# Side-chain changes at a nanobody–globin interface

## The starting design

The starting design is a 124-residue nanobody (VHH) modelled against a globin from Acidithiobacillales, which it meets with all three CDR loops and part of its framework.

Target sequence: MEQVSPPKRRLEPLCEKITLPVIRAVVDDFYNRIQHHPTLAEPFSIVQDWELHKDRLVHYWWTVSGGLPYKDYRYALGDKHAPLGITHSLVDDWLALFHETMLDHMDADMARRWHGMAAGIGESLRLMFAPR

Starting binder sequence: EVQLVESGGGVVQPGRSLRLSCAASGFTFEFFTDHWVRQAPGKGLEWIGYIDIDGFENYNPSLKSLVTISRDDSTNTLYLQMNSLRAEDTAIYYCARITIIWDDDGGFIYKGSWGKGTLVTVSS

Modelled complex:
């Protein structure tokens, strides 16, 4: 295979190891925890339809982790739902809470892998809303 | 190692259009997002948008109607098309790639790579 374009991210897709039902369980639990979190609750107070929001984020994490799209819509982090006042500290809190939530639904190795992907997305958030 | 080189900057009259290029080299294995960011003189960085490995685009809402990001995967080149330029668009324009790589040795690595920037001056 000498004429391979740069490899796409799907060589070993994480979504197949986690599975969609587990992604949904984590997203549901995580956004429940956010609503009561001391620093994350306020930025997310603008969400009006939590079930739609969660559904879009389940699809987002499915596709980012290598899954084939099953909706005509993919959640856009910088679109009209971006929280105001995102700081590096909020990204840190977000990543920590996400990791804690993952650990309640999967083994530590799987959680580490998904959390690492989320940390990379966290770097994109820092560029989008708190560039240095 | 990923290297990024911007080009296409220069002096341009107000109302004109300009396309910037960002040539990327190196390999990515798991996931990446390619970003355009700009910095006006004496100001902080302003995020313009990104395109990810699957071609999904995401834009700063305040700039969304003025810019288009694209990528040619066969040449590994990222583009920024800017229209109806105004003096406030004068800035150094940077491209950046945020890469996520799975490491078999028990870890995950992310890395941000930045170009050196290309200056766009909008002057009447």
């Amino acid at each position: 295979m000498e004429q391979v374009s740069p490899p796409k991210r799907r060589l070993e897709p994480l979504c197949e190891k986690i599975t969609l039902p587990v992604i949904r369980a984590v997203v549901d639990d995580f956004y429940n925890r956010i609503q009561h979190h001391p620093t994350l609750a306020e930025p997310f107070s603008i969400v009006q339809d939590w079930e739609l929001h969660k559904d879009r984020l389940v699809h987002y994490w499915w596709t980012v982790s290598g899954g084939l799209p099953y909706k005509d819509y993919r959640y856009a982090l910088g679109d009209k739902h971006a929280p105001l006042g995102i700081t590096h500290s909020l990204v840190d809190d977000w990543l920590a809470l996400f990791h804690e939530t993952m650990l309640d639904h999967m083994d530590a190795d799987m959680a580490r892998r998904w959390h690492g992907m989320a940390a990379g997305i966290g770097e994109s958030l820092r560029l989008m809303f708190a560039p240095r | 190692e990923v290297q990024l080189v911007e080009s296409g900057g220069g002096v341009v009259q107000p109302g004109r259009s300009l396309r910037l290029s960002c040539a990327a080299s190196g390999f990515t294995f798991e996931f990446f997002t390619d970003h355009w960011v700009r910095q006006a003189p004496g100001k902080g960085l302003e995020w313009i948008g990104y395109i990810d490995i699957d071609g999904f685009e995401n834009y700063n809402p305040s700039l969304k109607s003025l810019v288009t990001i694209s990528r040619d995967d066969s040449t590994n080149t990222l583009y920024l098309q800017m229209n109806s330029l105004r003096a406030e668009d004068t800035a150094i324009y940077y491209c950046a790639r945020i890469t996520i790589i799975w490491d078999d040795d028990g870890g995950f690595i992310y890395k941000g790579s930045w170009g050196k920037g290309t200056l766009v001056t909008v002057s009447s």

All structures and outcomes here are computed predictions rather than measurements, and real binding may differ. Numbering is sequential along each chain and follows no antibody scheme.

Binder CDR3 lies along the helical stretch from target Arg113 to Leu127. Binder Thr33 and His35 hydrogen-bond to target Ser124, while framework Trp47 and Trp114 rest against target Leu127. CDR2 faces the target loop around Arg74, which forms salt bridges with binder Asp52 and Asp54. Each mutant is made from the running best, initially this design, and compared with it.

## CDR3 and the edges of the interface

The mutant carrying N58S and F108Y leaves predicted binding essentially unchanged. In CDR2, Ser58 gives up the asparagine's contact with target Ala76 but hydrogen-bonds to the backbone of target Leu77 as well as Gly78. In CDR3, Tyr108 keeps the ring against target Gly116 and Ala119 and adds a hydrogen bond to target His115. Losses elsewhere, including the salt bridge from binder Asp54 to target Arg10, may offset these gains. Neither change is kept.

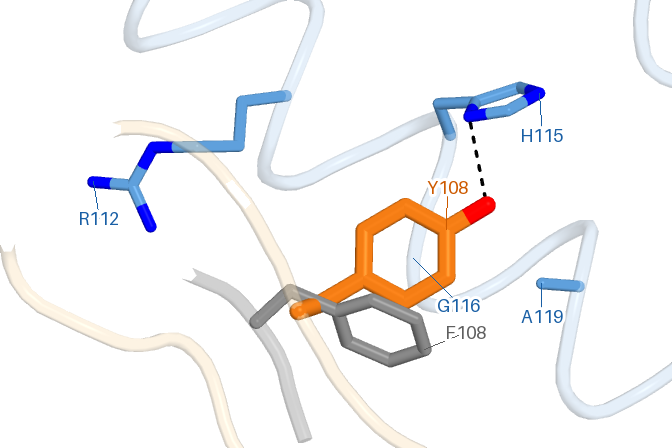
F108Y near target Arg112, His115, Gly116 and Ala119, with the old binder laid onto the new pose, the old side chain in gray, the new in orange and target residues in blue. The close-ups each come from a single predicted structure, whose polar contacts are dashed; the description keeps to bonds found in a majority of the models.

T28V together with Y110N gives a better predicted binder. In CDR1, Thr28 has no steady partner, whereas Val28 leans on target Lys8. In CDR3, Asn110 retains contact with target Gly120 but loses the tyrosine's contacts with target Ala119 and Glu123, including a hydrogen bond to the latter. Binder Phe31 also reaches target Ile121. Added CDR1 packing may outweigh the losses, but neither change can be credited alone. Both enter the running best.

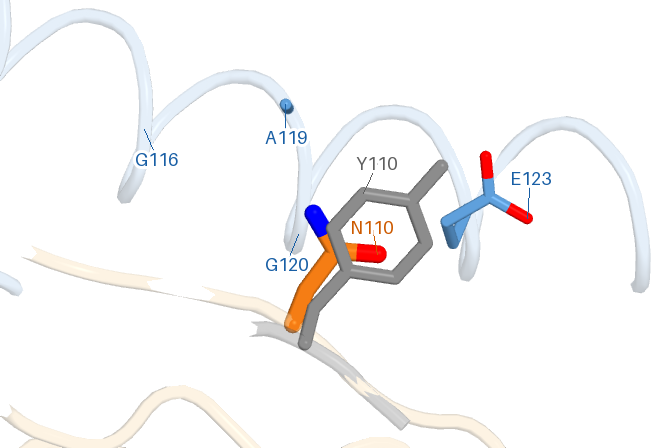
Y110N beside target Gly116, Ala119, Gly120 and Glu123.

## CDR2 at target Arg74

With F56V, predicted binding is reduced. The ring of binder Phe56 lies against target Arg74, but the smaller valine only grazes target Arg74 and Tyr75, and the binder shifts. In this background, the broad aromatic surface may help hold CDR2 in place. Phe56 stays in the running best.

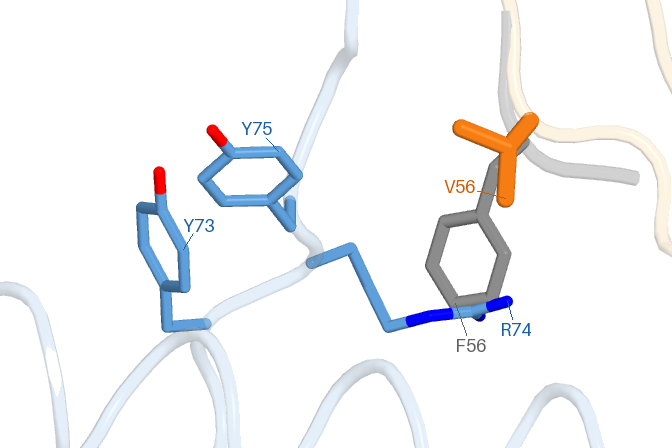
F56V beside target Tyr73, Arg74 and Tyr75.

## CDR1 at target Ser124

The H35L mutant is predicted to bind far worse. Binder His35 hydrogen-bonds to target Ser124 and fits against both that serine and target Leu127. With leucine, the binder cannot be placed reliably, so its new contacts are unknown. Leucine lacks both the flat ring and its hydrogen-bonding nitrogens, and either loss could matter. The change is dropped.

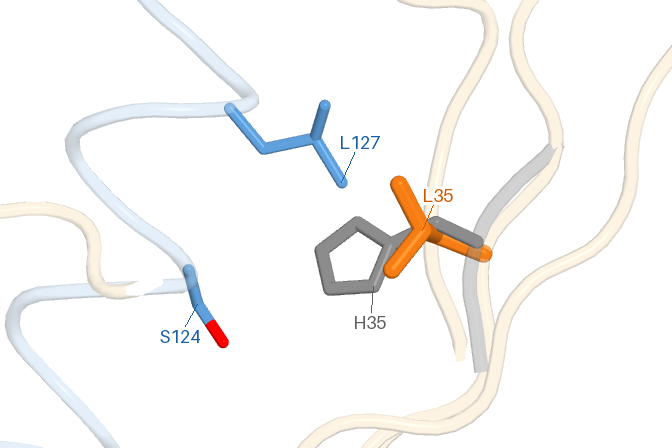
H35L near target Ser124 and Leu127, with the mutant laid onto the earlier design's pose.

T33I comes out ahead in the prediction. Binder Thr33 hydrogen-bonds to target Ser124, whereas Ile33 makes only light contact with target Leu77, Ile121 and Ser124. New packing appears elsewhere, between binder His35 and target Met128, binder Asp54 and target Arg74, and binder Ile98 and target Gly120. A nonpolar side chain may suit these largely hydrophobic surroundings, and the threonine's hydrogen bond appears dispensable. Ile33 is carried forward.

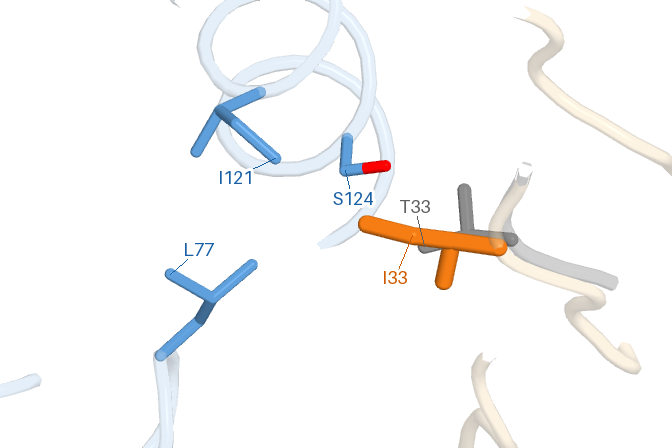
T33I among target Leu77, Ile121 and Ser124.

## CDR2 along the target's Arg74–Asp79 loop

Combining F27L with Y50D greatly reduces predicted binding. In CDR1, position 27 moves from target Pro6 to Arg9. Binder Tyr50 sits against target Leu77 and Met128 and hydrogen-bonds to the Leu77 backbone, while Asp50 scarcely reaches the methionine. The binder shifts, and its Asp52 loses the salt bridge to target Arg74. A short, charged side chain beside hydrophobic residues is a plausible cause, although this mutant does not separate the changes. Both are discarded.

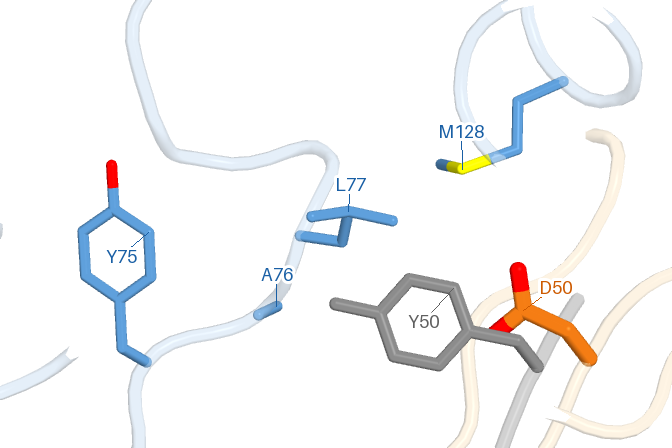
Y50D beside target Tyr75, Ala76, Leu77 and Met128.

D54R yields a poorer predicted binder. Binder Asp54 pairs with target Arg74, but Arg54 turns to target Tyr60, Thr63 and Val64, hydrogen-bonding to the threonine. The binder moves, gaining a salt bridge from its Glu30 to target Arg113 and losing the one from its Asp52 to target Arg74. Repulsion between the new arginine and target Arg74 may drive the rearrangement. The running best keeps Asp54.

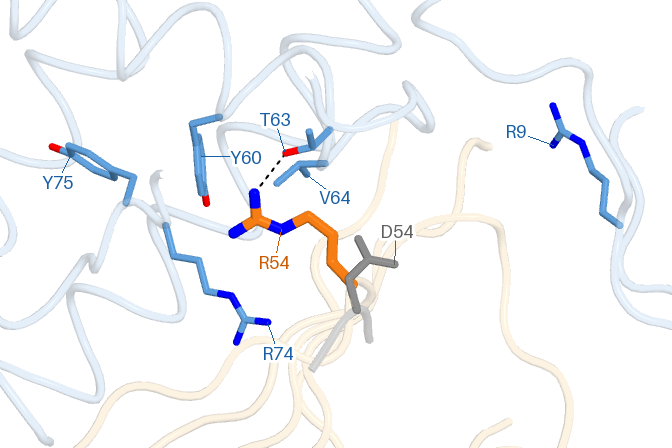
D54R with target Arg9, Tyr60, Thr63, Val64, Arg74 and Tyr75.

The pair N58L and G107D comes out behind in the prediction. Binder Leu58 touches target Gly78 and Asp79, but its side chain cannot reproduce the asparagine's hydrogen bond to the Gly78 backbone. CDR3 position 107 only brushes target Arg112 as either glycine or aspartate. The earlier Ser58 mutant retains backbone bonding and is tolerated, which suggests that this bond matters, though an effect of Asp107 cannot be excluded. Neither change is retained.

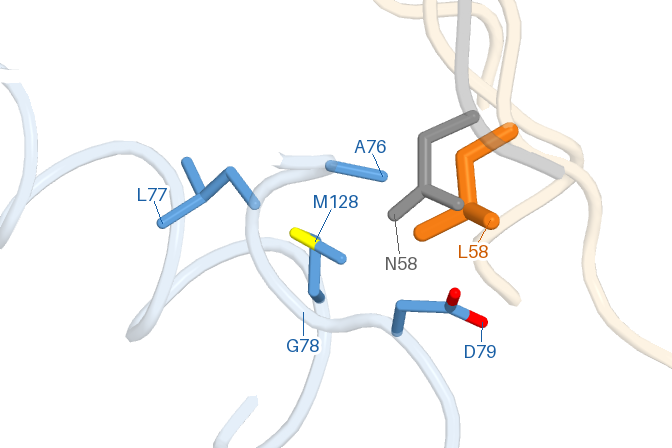
N58L with target Ala76, Leu77, Gly78, Asp79 and Met128.

## Nonpolar contacts of CDR1 and CDR3

F27I with I98Q is predicted to be very harmful. Binder Ile27 loses the phenylalanine's contact with target Pro6 and finds no steady replacement. In CDR3, Ile98 fits against target Gly120 and Glu123, whereas Gln98 only skims target Glu123 and Ser124. Binder Asp54 also loses its salt bridge to target Arg74. Glycine leaves the helix surface exposed, and a nonpolar side chain may cover it better than an amide, but the share of each change is unresolved. The running best stands.

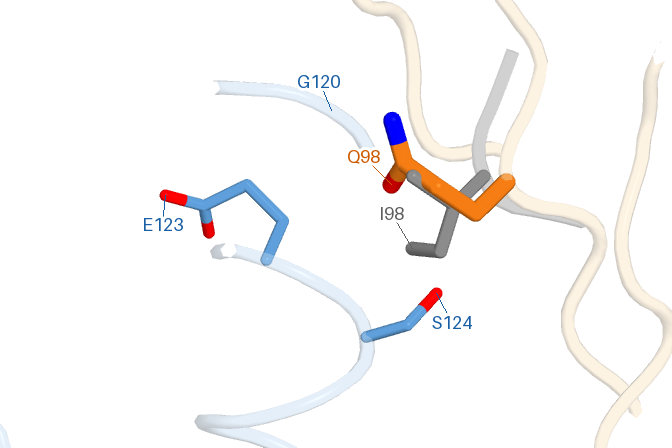
I98Q beside target Gly120, Glu123 and Ser124.

The F31V mutant is predicted to bind worse. Binder Phe31 rests on target Val64, which the shorter valine hardly reaches. The binder shifts, and its Phe27, Asp54 and Asn58 lose packing against target Pro6, Arg74 and Ala76, respectively. This position seems to need reach as well as hydrophobicity, and Phe31 is kept.

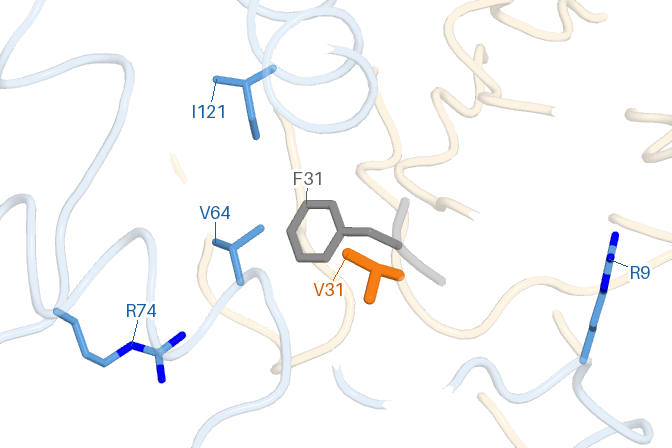
F31V with target Arg9, Val64, Arg74 and Ile121.

## The CDR2 and CDR3 flanks

When F56V is combined with I109H, predicted binding is improved. Binder Phe56 contacts target Tyr73 and Arg74, while Val56 settles against target Arg74 and Ala76. CDR3 position 109 has no steady target contact before or after. Binder Trp102 gains packing with target Pro13 and Gly66 and a hydrogen bond to the target Val64 backbone, although binder Asp52 loses its salt bridge to target Arg74.

F56V alone is predicted to be harmful in the earlier background, so the difference may come from His109, from the Ile33 now present, or from both. An indirect effect on CDR3 shape is possible, but the contacts do not establish it. Both changes join the running best.

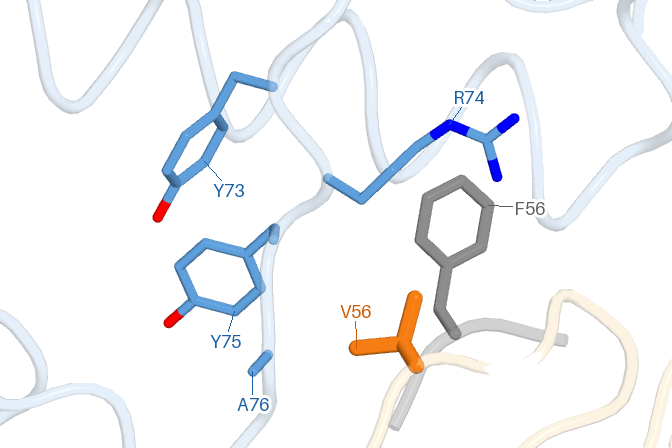
F56V beside target Tyr73, Arg74, Tyr75 and Ala76.

The CDR3 changes D103I and D105W make a far poorer predicted binder. Binder Asp103 forms a salt bridge with target Arg113, and binder Asp105 lies at the fringe of target Arg112 and Gly116. The mutant has no dependable placement on the target. Replacing acidic groups with bulky hydrophobic ones probably suits this arginine-bearing surface badly, though neither change is tested alone. Both aspartates remain.

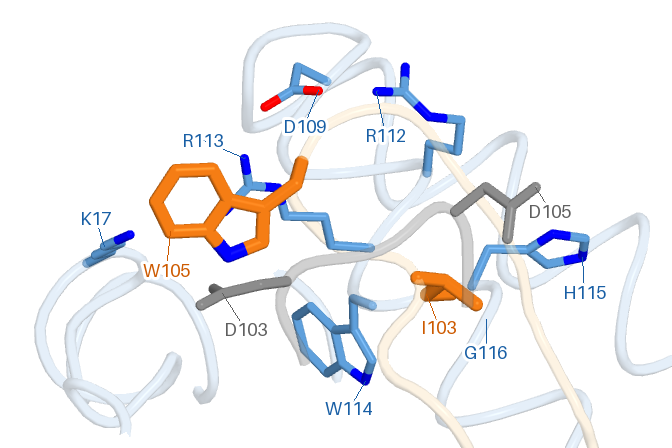
D103I and D105W near target Lys17, Asp109 and Arg112 through Gly116, with the mutant laid onto the earlier design's pose.

Y50K falls far behind in the prediction. Binder Lys50 still contacts target Leu77 and Met128 but lacks the tyrosine's hydrogen bond to the Leu77 backbone. As the binder shifts, its Asn58 trades a backbone bond to target Leu77 for one to Gly78, and its Ile100 leaves target Ile121. Together with the Asp50 mutant, this suggests that the site prefers an uncharged ring with a hydroxyl to a charge of either sign. Tyr50 is retained.

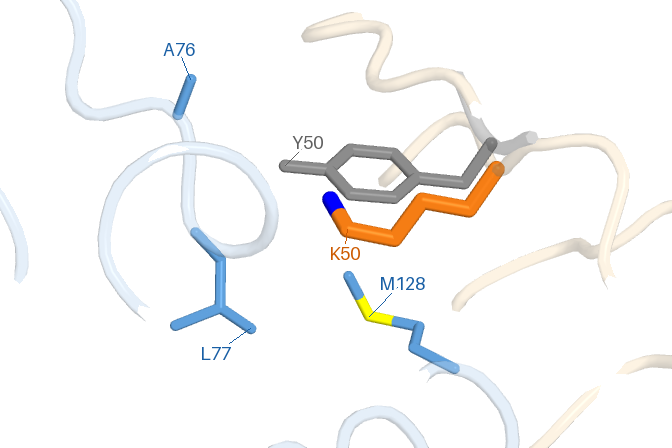
Y50K beside target Ala76, Leu77 and Met128.

## Around target Val64 and the N-terminal segment

With F31Y and D54Q, predicted binding is reduced. Binder Tyr31 meets target Val64 as the phenylalanine does. Binder Asp54 is by now only loosely in touch with target Thr63 and Arg74, and Gln54 forms a hydrogen bond to that threonine. Binder Asn58 also gains a bond to the target Gly78 backbone. These contacts do not explain the decline. Neither change is kept.

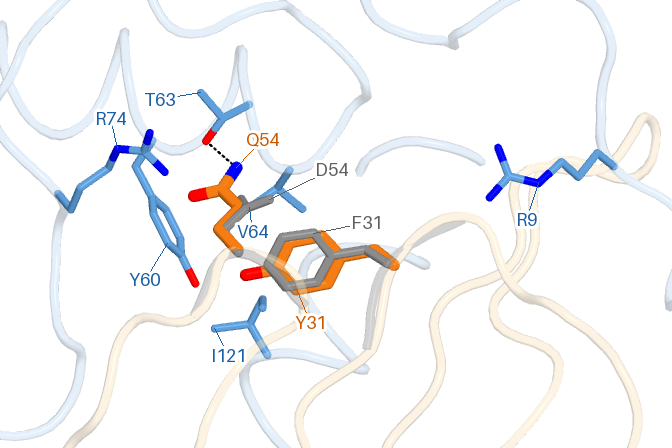
F31Y and D54Q with target Arg9, Tyr60, Thr63, Val64, Arg74 and Ile121.

V28I is predicted to be harmless, with no clear benefit. Binder Val28 grazes target Pro7, and the longer isoleucine spreads similarly light contact from target Pro6 to Arg9. Binder Asp103 gains a salt bridge to target Arg9 without evident advantage. This edge of the interface seems to accept either branched side chain, and Val28 stays.

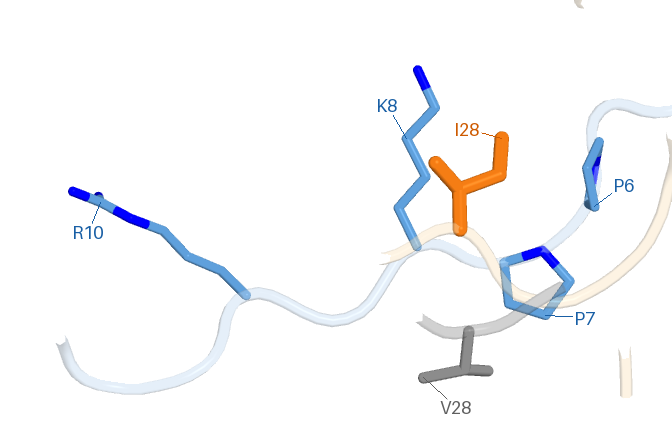
V28I near target Pro6, Pro7, Lys8 and Arg10.

## The interface as a whole

The overall best design carries T28V, T33I, F56V, I109H and Y110N. It is predicted to bind far better than the starting design, and its interface is modelled with confidence.

Final binder sequence: EVQLVESGGGVVQPGRSLRLSCAASGFVFEFFIDHWVRQAPGKGLEWIGYIDIDGVENYNPSLKSLVTISRDDSTNTLYLQMNSLRAEDTAIYYCARITIIWDDDGGFHNKGSWGKGTLVTVSS

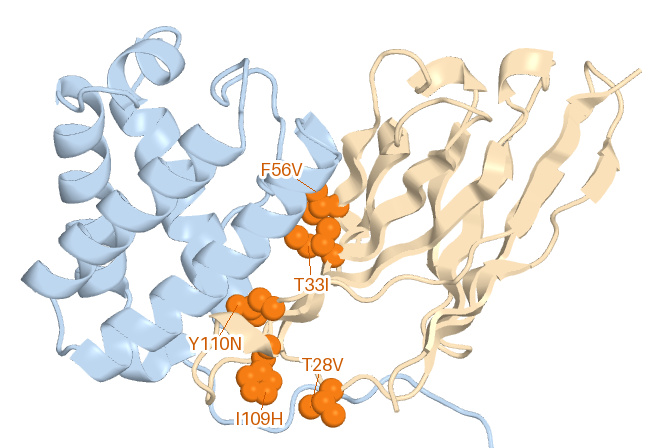
The final complex, with the target in pale blue, the binder in pale orange and side chains that differ from the start as orange spheres.

The predictions favor a binder that covers the target helix from Met117 to Met128 with mostly nonpolar side chains. Binder Ile98 and Ile100 lie over target Gly120, framework Val37, Trp47 and Trp114 surround target Leu127, and binder Trp102 reaches toward target Pro13 and Gly66. Of these binder positions, only 98 is varied, so the others' roles rest on modelled contacts alone. In CDR1, isoleucine is preferred to threonine at 33, and phenylalanine to valine at 31.

The favored polar contacts are specific: binder His35 to target Ser124, binder Tyr50 and a small polar residue at 58 to the target backbone at Leu77 or Gly78, and probably an acid at binder 103 to target Arg113. Binder positions 28, 108 and 110 appear more permissive, while the preference at 56 depends on the surrounding sequence.

The predictions disfavor leucine at binder 35, a charge at 50 and arginine at 54. On the weaker evidence of paired changes, they also disfavor glutamine at 98, leucine at 58 and hydrophobic replacements for the aspartates at 103 and 105.